Mutations in a nanobody designed against a DUF3024 family protein

Target, a DUF3024 family protein from Actinomycetota (possibly a single domain): MQVERRIDLDNLDLDQAALLVDQRRRRWSAAGITVARITWMDAHDGWPRPLYENRRLVRRPMSLGLELDGTGGSAWIVLYAGGWADVDLMVGDADPVAEYVEPATVAEFGPLLDRVSDRL

Starting nanobody (VHH): QVQLQESGGGLVQPGGSLRLSCAASGFTISDYFMSWVRQAPGEGREWVSSISGNSGKTFYAKSVKGRFTIARDNVKNTLYLLMDSLKSDDTAVYYCAKSQGFKPSELDSWGQGTQVTVSS

Predicted complex (target, then binder):
């Protein structure tokens, strides 16, 4: 009642975003970076929404979550179908960093992955 | 439903040690990113240490690394902070906190805190 629905589930194709992750796995592995976890949320679930690791259990993805573990630290990235992403970094002895970005297209998720992984 | 209860604080001399405990109920601590955060009088909250949910990777603020140890006991559903070589700058109320999900930045629950006072 108080909040109109604002999430455009058709804005970013999260399956295409996952392909951008897959395209980087070999390069990341050579640099000591592993994909520790990939998660999905399903727009059909009610609140609180579970995290799925098996894409086949998700009918209408609303987010793609990713944990990257590198030699120098770890990163967590959540891309929402509506066109925004949350990035958390824990690198070395530094304080945790949280960033908010708004990729306009799925293609812009690629450079985001690159910038985050370069810091690990 | 979700409850976090800190204990183990107290008055200690510089160079002393304390073990803080955080008993959790209503959720399984190993499923979440768990943190210790502290707040000195008149100051903002300062992140101290975290442990990741899946792998149990540990992270420490620069100011406490080498002196503090975060640990958990999944059977007792309890988070610990072992504090050694305490300094006056460690005086604060210490809170344990639960993330909303698998990532660090969205803390959604914490307890009432336990006071640690380091003075001669």
């Amino acid at each position: 009642m108080q909040v109109e629905r604002r999430i455009d589930l058709d804005n970013l194709d999260l399956d295409q975003a996952a392909l951008l992750v897959d395209q980087r796995r070999r390069r990341w592995s050579a640099a000591g970076i592993t994909v520790a976890r990939i998660t999905w949320m399903d727009a059909h679930d009610g609140w609180p929404r579970p995290l799925y690791e098996n894409r086949r259990l998700v009918r209408r993805p609303m987010s793609l979550g990713l944990e990257l573990d590198g030699t120098g630290g770890s990163a967590w990235i959540v891309l929402y179908a509506g066109g925004w992403a949350d990035v958390d970094l824990m690198v070395g002895d530094a304080d945790p960093v949280a960033e908010y970005v708004e990729p306009a297209t799925v293609a812009e998720f690629g450079p985001l992955l690159d910038r985050v992984s370069d810091r690990l | 439903q979700v409850q976090l209860q800190e204990s183990g604080g107290g008055l200690v001399q510089p160079g002393g040690s304390l073990r803080l405990s955080c008993a959790a109920s209503g959720f399984t601590i190993s499923d979440y990113f768990m943190s210790w955060v502290r707040q000195a009088p008149g100051e903002g909250r300062e992140w101290v240490s975290s442990i990741s949910g899946n792998s149990g990777k540990t992270f420490y603020a620069k100011s406490v690394k080498g002196r503090f140890t975060i640990a958990r006991d999944n059977v007792k559903n309890t988070l610990y902070l072992l504090m050694d070589s305490l300094k006056s700058d460690d005086t604060a109320v210490y809170y344990c906190a639960k993330s909303q999900g698998f990532k660090p930045s969205e803390l959604d629950s914490w307890g009432q805190g336990t006071q640690v006072t380091v003075s001669s």

Residues are numbered sequentially along each chain, without an antibody numbering scheme. The target site consists largely of strands, which carry nonpolar residues (W76, V78, M90), small ones (T39, G65) and charged ones (R37, E67, D69, D86, D88). Loops add L51 and the acids E53, D93 and D95. All structures and outcomes described here are computed predictions, not measurements. Each trial mutates the incumbent, the best design so far. The first incumbent is the starting nanobody, which cannot be placed on the target with confidence.

Trial 1. N54Y puts an aromatic ring in CDR2, and F102M replaces one in CDR3 with a flexible side chain. Neither original residue has assignable contacts. With both mutations, the binder is expected to bind about as tightly as before. Its placement remains uncertain, and the pair is not kept.

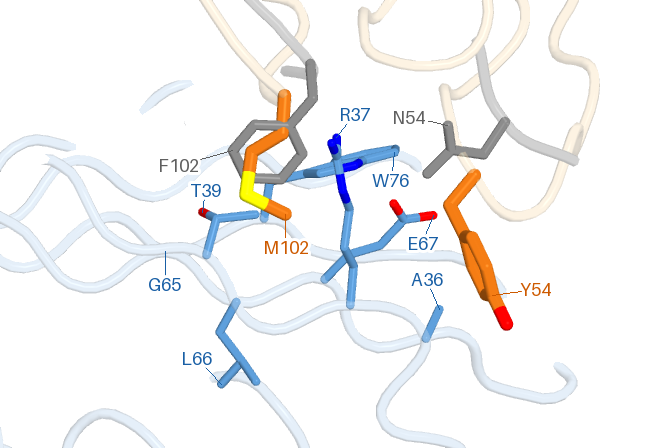
Binder mutations F102M and N54Y near target R37, E67 and W76, with old side chains in gray, new ones in orange and target residues in blue. Only one of the repeated predictions is pictured each time, with dashes for its possible hydrogen bonds; the description keeps to bonds found in a majority of the models.

Trial 2. F33R in CDR1 and S105E in CDR3 put charges at two neutral positions with no established partners. The mutations are predicted to compromise affinity for the target. No reliable pose emerges to show whether the lost ring or either charge is responsible.

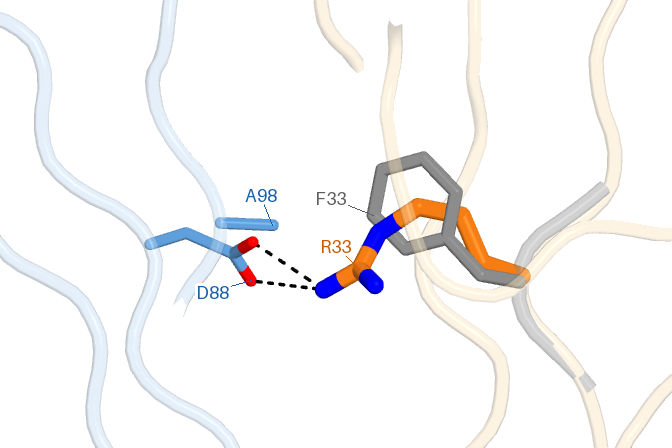
F33R near target D88 and A98, with the incumbent superposed on the variant's pose.

Trial 3. F59Y adds a hydroxyl to a CDR2 ring, and P104M frees the CDR3 backbone from a proline. What the old residues touch is unknown. The predicted affinity is classed as compromised. A looser loop could cost more to order, but there is no dependable structure to support this.

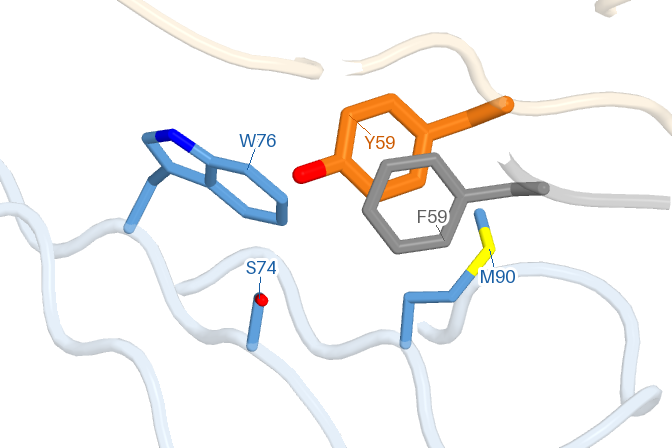
F59Y beside target S74, W76 and M90.

Trial 4. F102Y and K103M add a hydroxyl and remove a positive charge at adjacent CDR3 positions, both without defined contacts. The variant shows essentially unchanged predicted binding. It too lacks a settled position on the target, and the starting design stays.

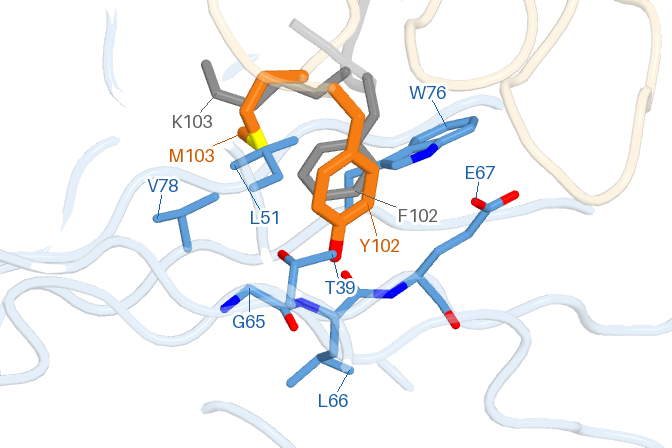
F102Y and K103M with target L51, E67, W76 and V78.

Trial 5. S50F, N54D and K57T add bulk to CDR2 and make it more negative, at positions whose partners are undetermined. Modelling suggests poorer binding to the target. Extra negative charge may suit an acidic surface badly, although the variant's contacts cannot be resolved.

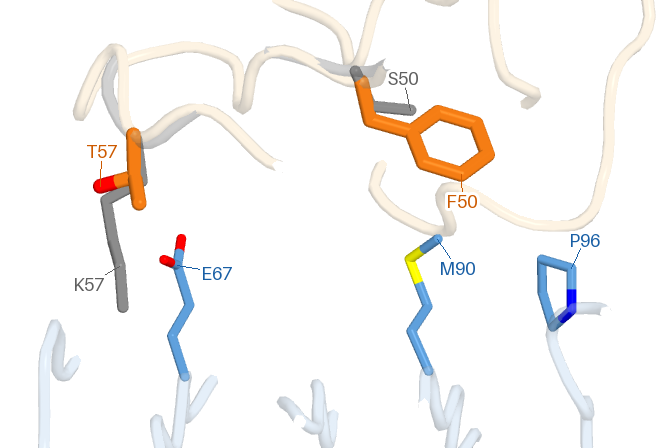
K57T and S50F near target E67, M90 and P96, with the incumbent overlaid on the variant's pose.

Trial 6. F102L, K103P and S105T give CDR3 a smaller hydrophobe, a second consecutive proline and a branched hydroxyl side chain. The replaced residues have no known contacts. In comparison to the incumbent, this binder shows a predicted loss of affinity. Its pose is unreliable, and the three effects cannot be separated.

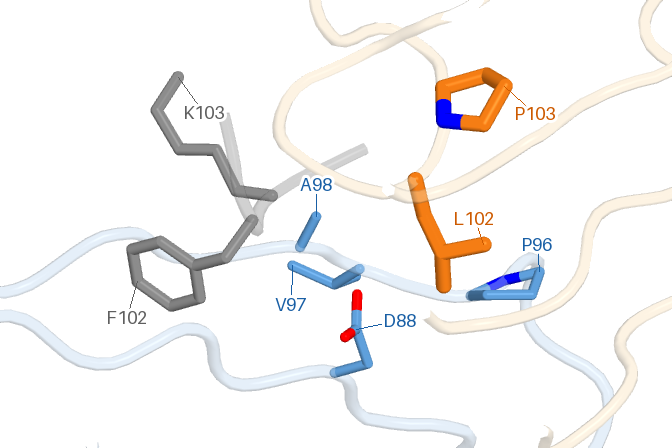
F102L and K103P near target D88, P96, V97 and A98, with the incumbent aligned to the variant's pose.

Trial 7. N54F and F59Q trade an amide for a ring and a ring for an amide in CDR2, where contacts are undefined. With this exchange, the binder is expected to bind less tightly. The modelled complex is too uncertain to explain why.

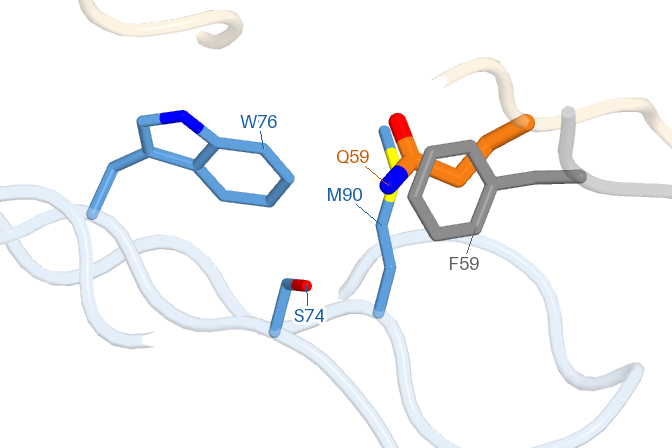
F59Q beside target S74, W76 and M90.

Trial 8. K57A removes a long, basic side chain from CDR2, and F59Y makes the nearby ring more polar. Neither old residue has an identified partner. The mutations compromise computed affinity, with no trustworthy pose. Both variants containing Y59 have lost ground, but each carries a second change.

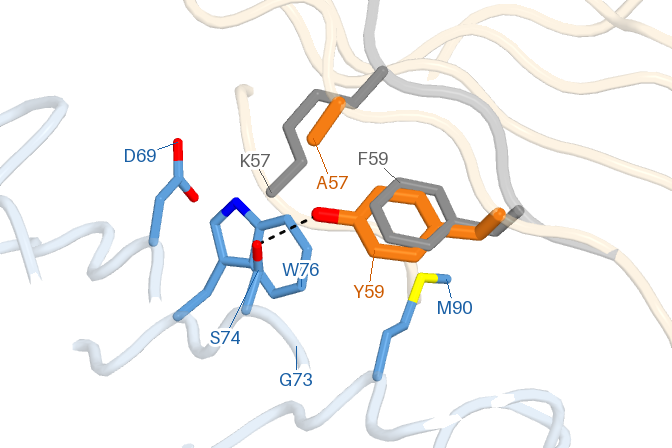
F59Y and K57A with target D69, S74, W76 and M90.

Trial 9. F33L, S50G and F59K remove two rings and a hydroxyl from CDR1 and CDR2 and add a positive charge. The original contacts are unknown. Predicted affinity falls in the compromised class. Lost aromatic surface is a possible cause, though the binder's position stays unresolved.

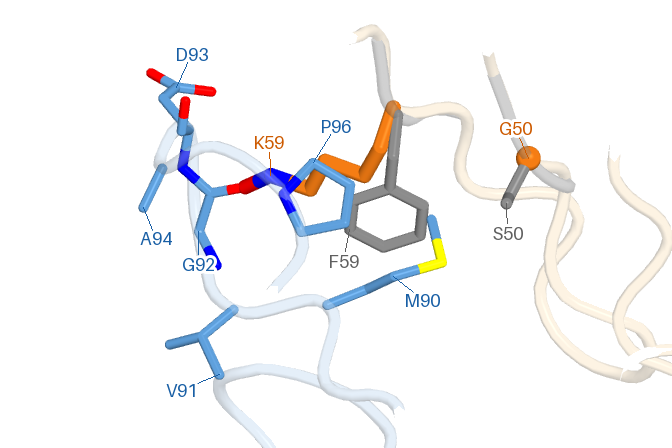
F59K and S50G near target M90, D93 and A94, with the incumbent superposed on the variant's pose.

Trial 10. N54R, S55T and K57R place two arginines and a threonine at CDR2 positions without assigned contacts. The variant shows improved predicted binding and becomes the incumbent. It also adopts a defined pose. R54 forms a salt bridge with target E53 and lies against A36 and R37, despite the like charge of R37. T55 rests on target D69. R57 pairs with that same acid, contacts target G73 and hydrogen bonds to the backbone of G70, T71 and G73. Arginine's broad guanidinium group can serve several acceptors at once, which plausibly anchors CDR2, but the gain belongs to the three mutations together.

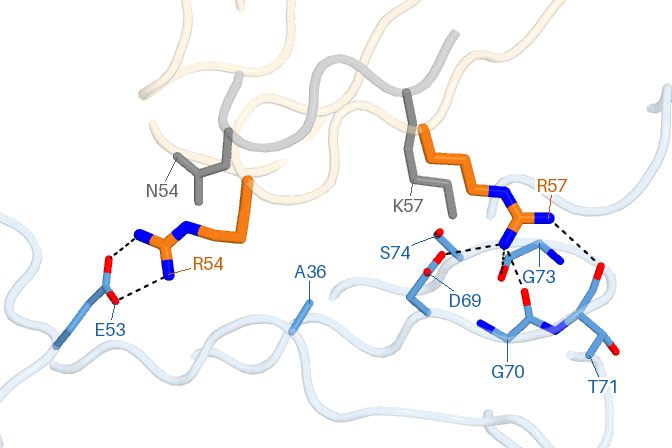
K57R and N54R with target E53, D69, G70, T71 and G73.

Trial 11. R57L replaces the arginine that holds target D69 and the adjoining turn, and P104N replaces a proline lying against target W76, D88 and M90. Modelling points to poorer binding. The binder can no longer be placed reliably. Leucine cannot make arginine's polar bonds, and asparagine lacks proline's rigid nonpolar ring, so either may contribute.

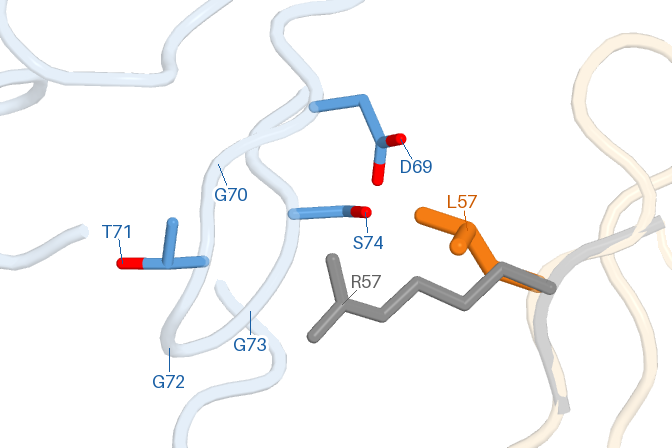
R57L near target D69, G70, T71 and G73, with the variant overlaid on the incumbent's pose.

Trial 12. F102L and S105N alter CDR3, where F102 covers target L51, G65, L66, E67, W76 and V78, and S105 hydrogen bonds to target D88 through both backbone and side chain. Relative to the incumbent, the binder shows a predicted gain in affinity, and both mutations are carried forward. L102 touches target G65, L66 and W76, N105 keeps a hydrogen bond to D88, and binder K103 leaves W76. This shrinking set of contacts does not itself explain the gain. Leucine may simply fit the strand surface more easily; its different showing in trial 6 came with other companion mutations and the original CDR2.

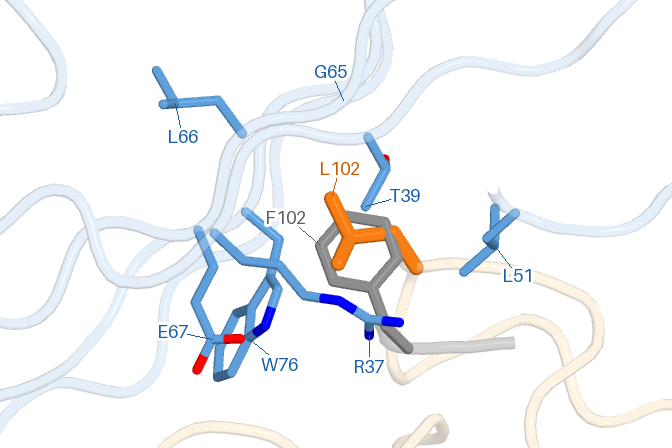
F102L against target G65, L66, E67 and W76.

Trial 13. S52T adds a methyl to the CDR2 serine that hydrogen bonds to target E67. L102F and N105S revert the residues touching target G65, L66 and W76, and target D88, respectively. With these mutations, the binder is expected to bind less tightly. T52 meets target W76 and gives up the E67 bond. F102 regains its wide footprint, S105 bonds to D88, and binder K103 gains contact with W76 and a salt bridge to D88. Meanwhile, binder R54, T55 and F59 lose their packing against target A36, D69 and S74, respectively. The added CDR3 contacts may come at the expense of a well-seated CDR2.

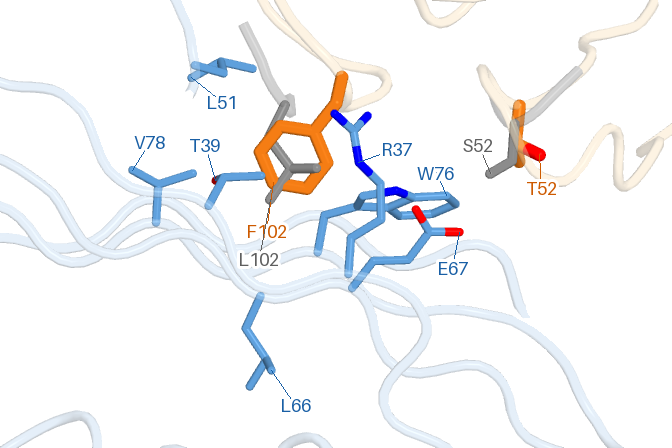
L102F and S52T with target L51, E67, W76 and V78.

Trial 14. T55S removes a methyl from the residue resting on target D69, and N105T replaces the amide bonded to target D88. The mutations are predicted to compromise affinity. S55 hydrogen bonds to D69, while T105 bonds to D88 through backbone and side chain and presses against D88 and A98. Binder W47, R57 and K103 gain packing with target D95, D69 and D88, respectively. However, binder S52 loses its bond to E67, R54 its contact with A36, and R57 its packing against G73. As in trial 13, disturbance of CDR2 may outweigh the new contacts.

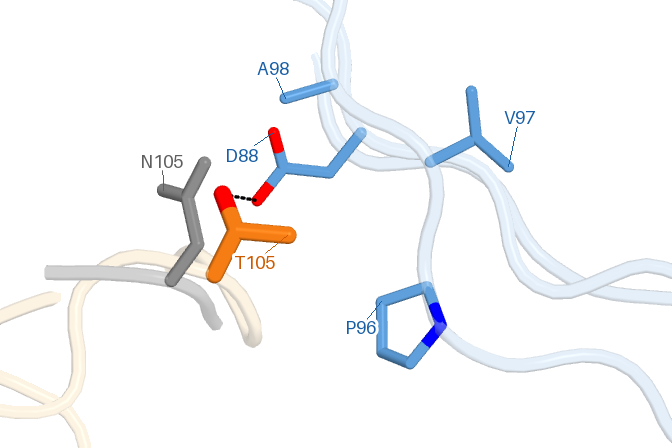
N105T beside target D88, P96, V97 and A98.

Trial 15. T55S and R57K are conservative changes to two residues that contact target D69, with R57 also bonding to the backbone of G70, T71 and G73. Predicted affinity is classed as severely compromised. No dependable pose remains. Lysine keeps the charge but lacks arginine's planar array of donors, so charge alone is probably insufficient here, although T55S may share the blame.

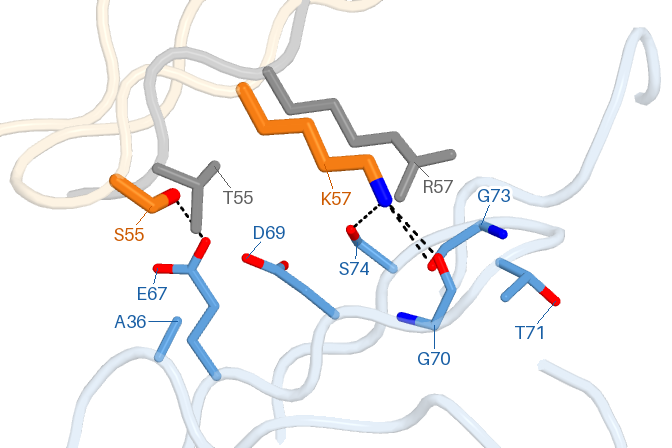
R57K and T55S with target D69, G70, T71 and G73.

Trial 16. G101P replaces a CDR3 glycine that only grazes target L51, and N105S shortens the residue bonded to target D88. The variant shows improved binding in the model and becomes the incumbent. P101 now sits against L51, and S105 holds D88 through both backbone and side chain. Binder W47 gains target D95, L102 exchanges target L66 for T39, and F59 loses target S74. Proline may stiffen the loop while adding nonpolar contact, though its effect is not separated from that of the serine.

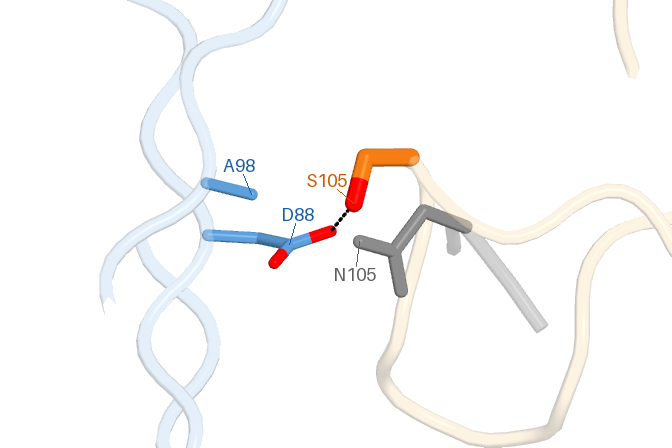
N105S beside target D88 and A98.

Trial 17. S52T changes the serine bonded to target E67, and L102F enlarges the leucine now lodged among target T39, L51, G65, W76 and V78. Modelling suggests far poorer binding. T52 again trades the E67 bond for contact with W76, and F102 spreads onto target R37, L66 and E67. Binder T55 gains a hydrogen bond to target D69, but R57 loses its salt bridge there. Two bulkier residues near E67 and W76 plausibly push CDR2 out of position.

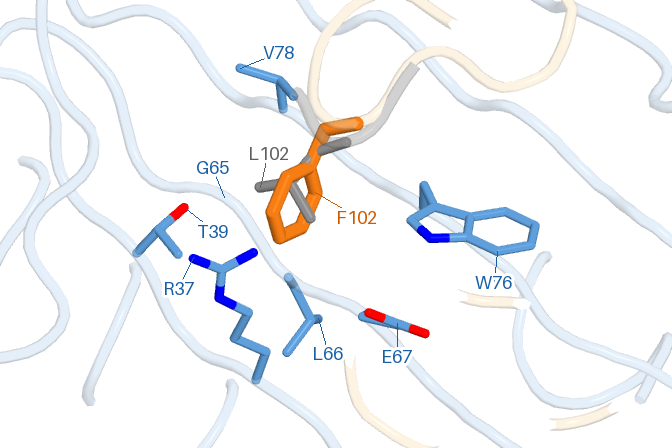
L102F against target R37, T39, E67 and W76.

Trial 18. F59N replaces the CDR2 ring lying on target M90. K103F replaces a CDR3 lysine that hydrogen bonds to target Y80 and rests against D86 in a salt bridge. Compared with the incumbent, the binder shows a large predicted loss of affinity. Its placement becomes uncertain. A polar amide facing methionine and a nonpolar ring facing an acid both seem mismatched, and either could dominate.

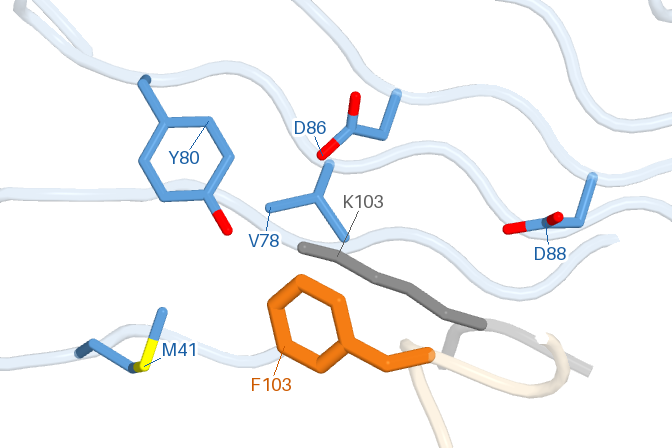
K103F with target V78, Y80, D86 and D88.

Trial 19. Q100D puts an acid at a CDR3 position with no persistent target contact, and L102F enlarges the leucine touching target T39, L51, G65, W76 and V78. With this pair, the binder is expected to bind less tightly. D100 finds no stable partner, while F102 again extends to target R37, L66 and E67. Binder F59 regains target S74, and the P101 backbone hydrogen bonds to target W76. These added contacts do not account for the loss, which may reflect crowding by the ring or repulsion between D100 and the acidic site.

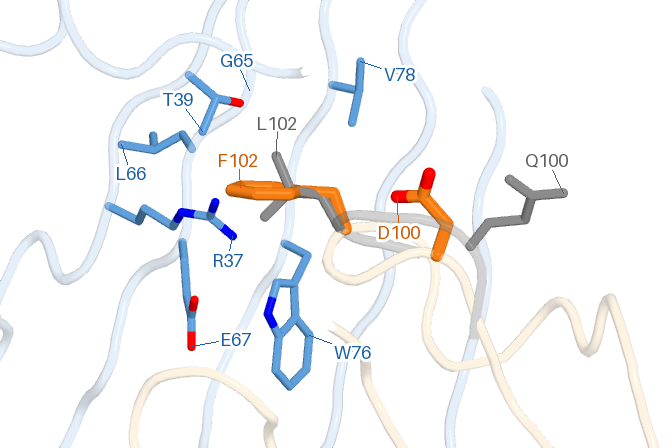
L102F and Q100D with target R37, T39, E67 and W76.

The best design overall comes from trial 16: QVQLQESGGGLVQPGGSLRLSCAASGFTISDYFMSWVRQAPGEGREWVSSISGRTGRTFYAKSVKGRFTIARDNVKNTLYLLMDSLKSDDTAVYYCAKSQPLKPSELDSWGQGTQVTVSS

It carries N54R, S55T, K57R, G101P and F102L, with position 105 back at its original serine. Its predicted binding is far better than that of the starting nanobody, and its interface is modelled with moderate confidence.

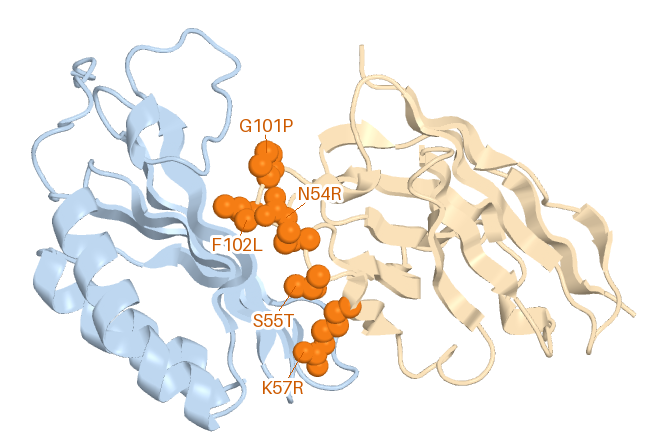
The final complex, with the target in pale blue, the binder in pale orange and side chains that differ from the start as orange spheres.

The predictions favor a binder that covers the target's nonpolar strand residues and meets the surrounding acids with basic or hydroxyl side chains. In CDR2, this means arginine at 57 for target D69 and the adjoining backbone, arginine at 54 for E53, threonine at 55 against D69, and a small serine at 52 for E67. In CDR3, they favor proline at 101 against target L51, leucine at 102 beside G65 and W76, lysine at 103 for Y80 and D86, proline at 104 on W76, and serine at 105 for D88, where asparagine also appears acceptable. Binder F33, F59 and framework W47 supply aromatic surface around target M90, and framework K65 pairs with target D93.

The predictions disfavor lysine or leucine in place of binder R57, threonine at 52, a return to serine at 55 or phenylalanine at 102, and the joint loss of F59 and K103. These preferences are inferred from combined mutations, since no trial changes one residue alone. Additional contacts do not by themselves improve predicted binding, and every variant that gains them while losing the bond between binder S52 and target E67 fares worse.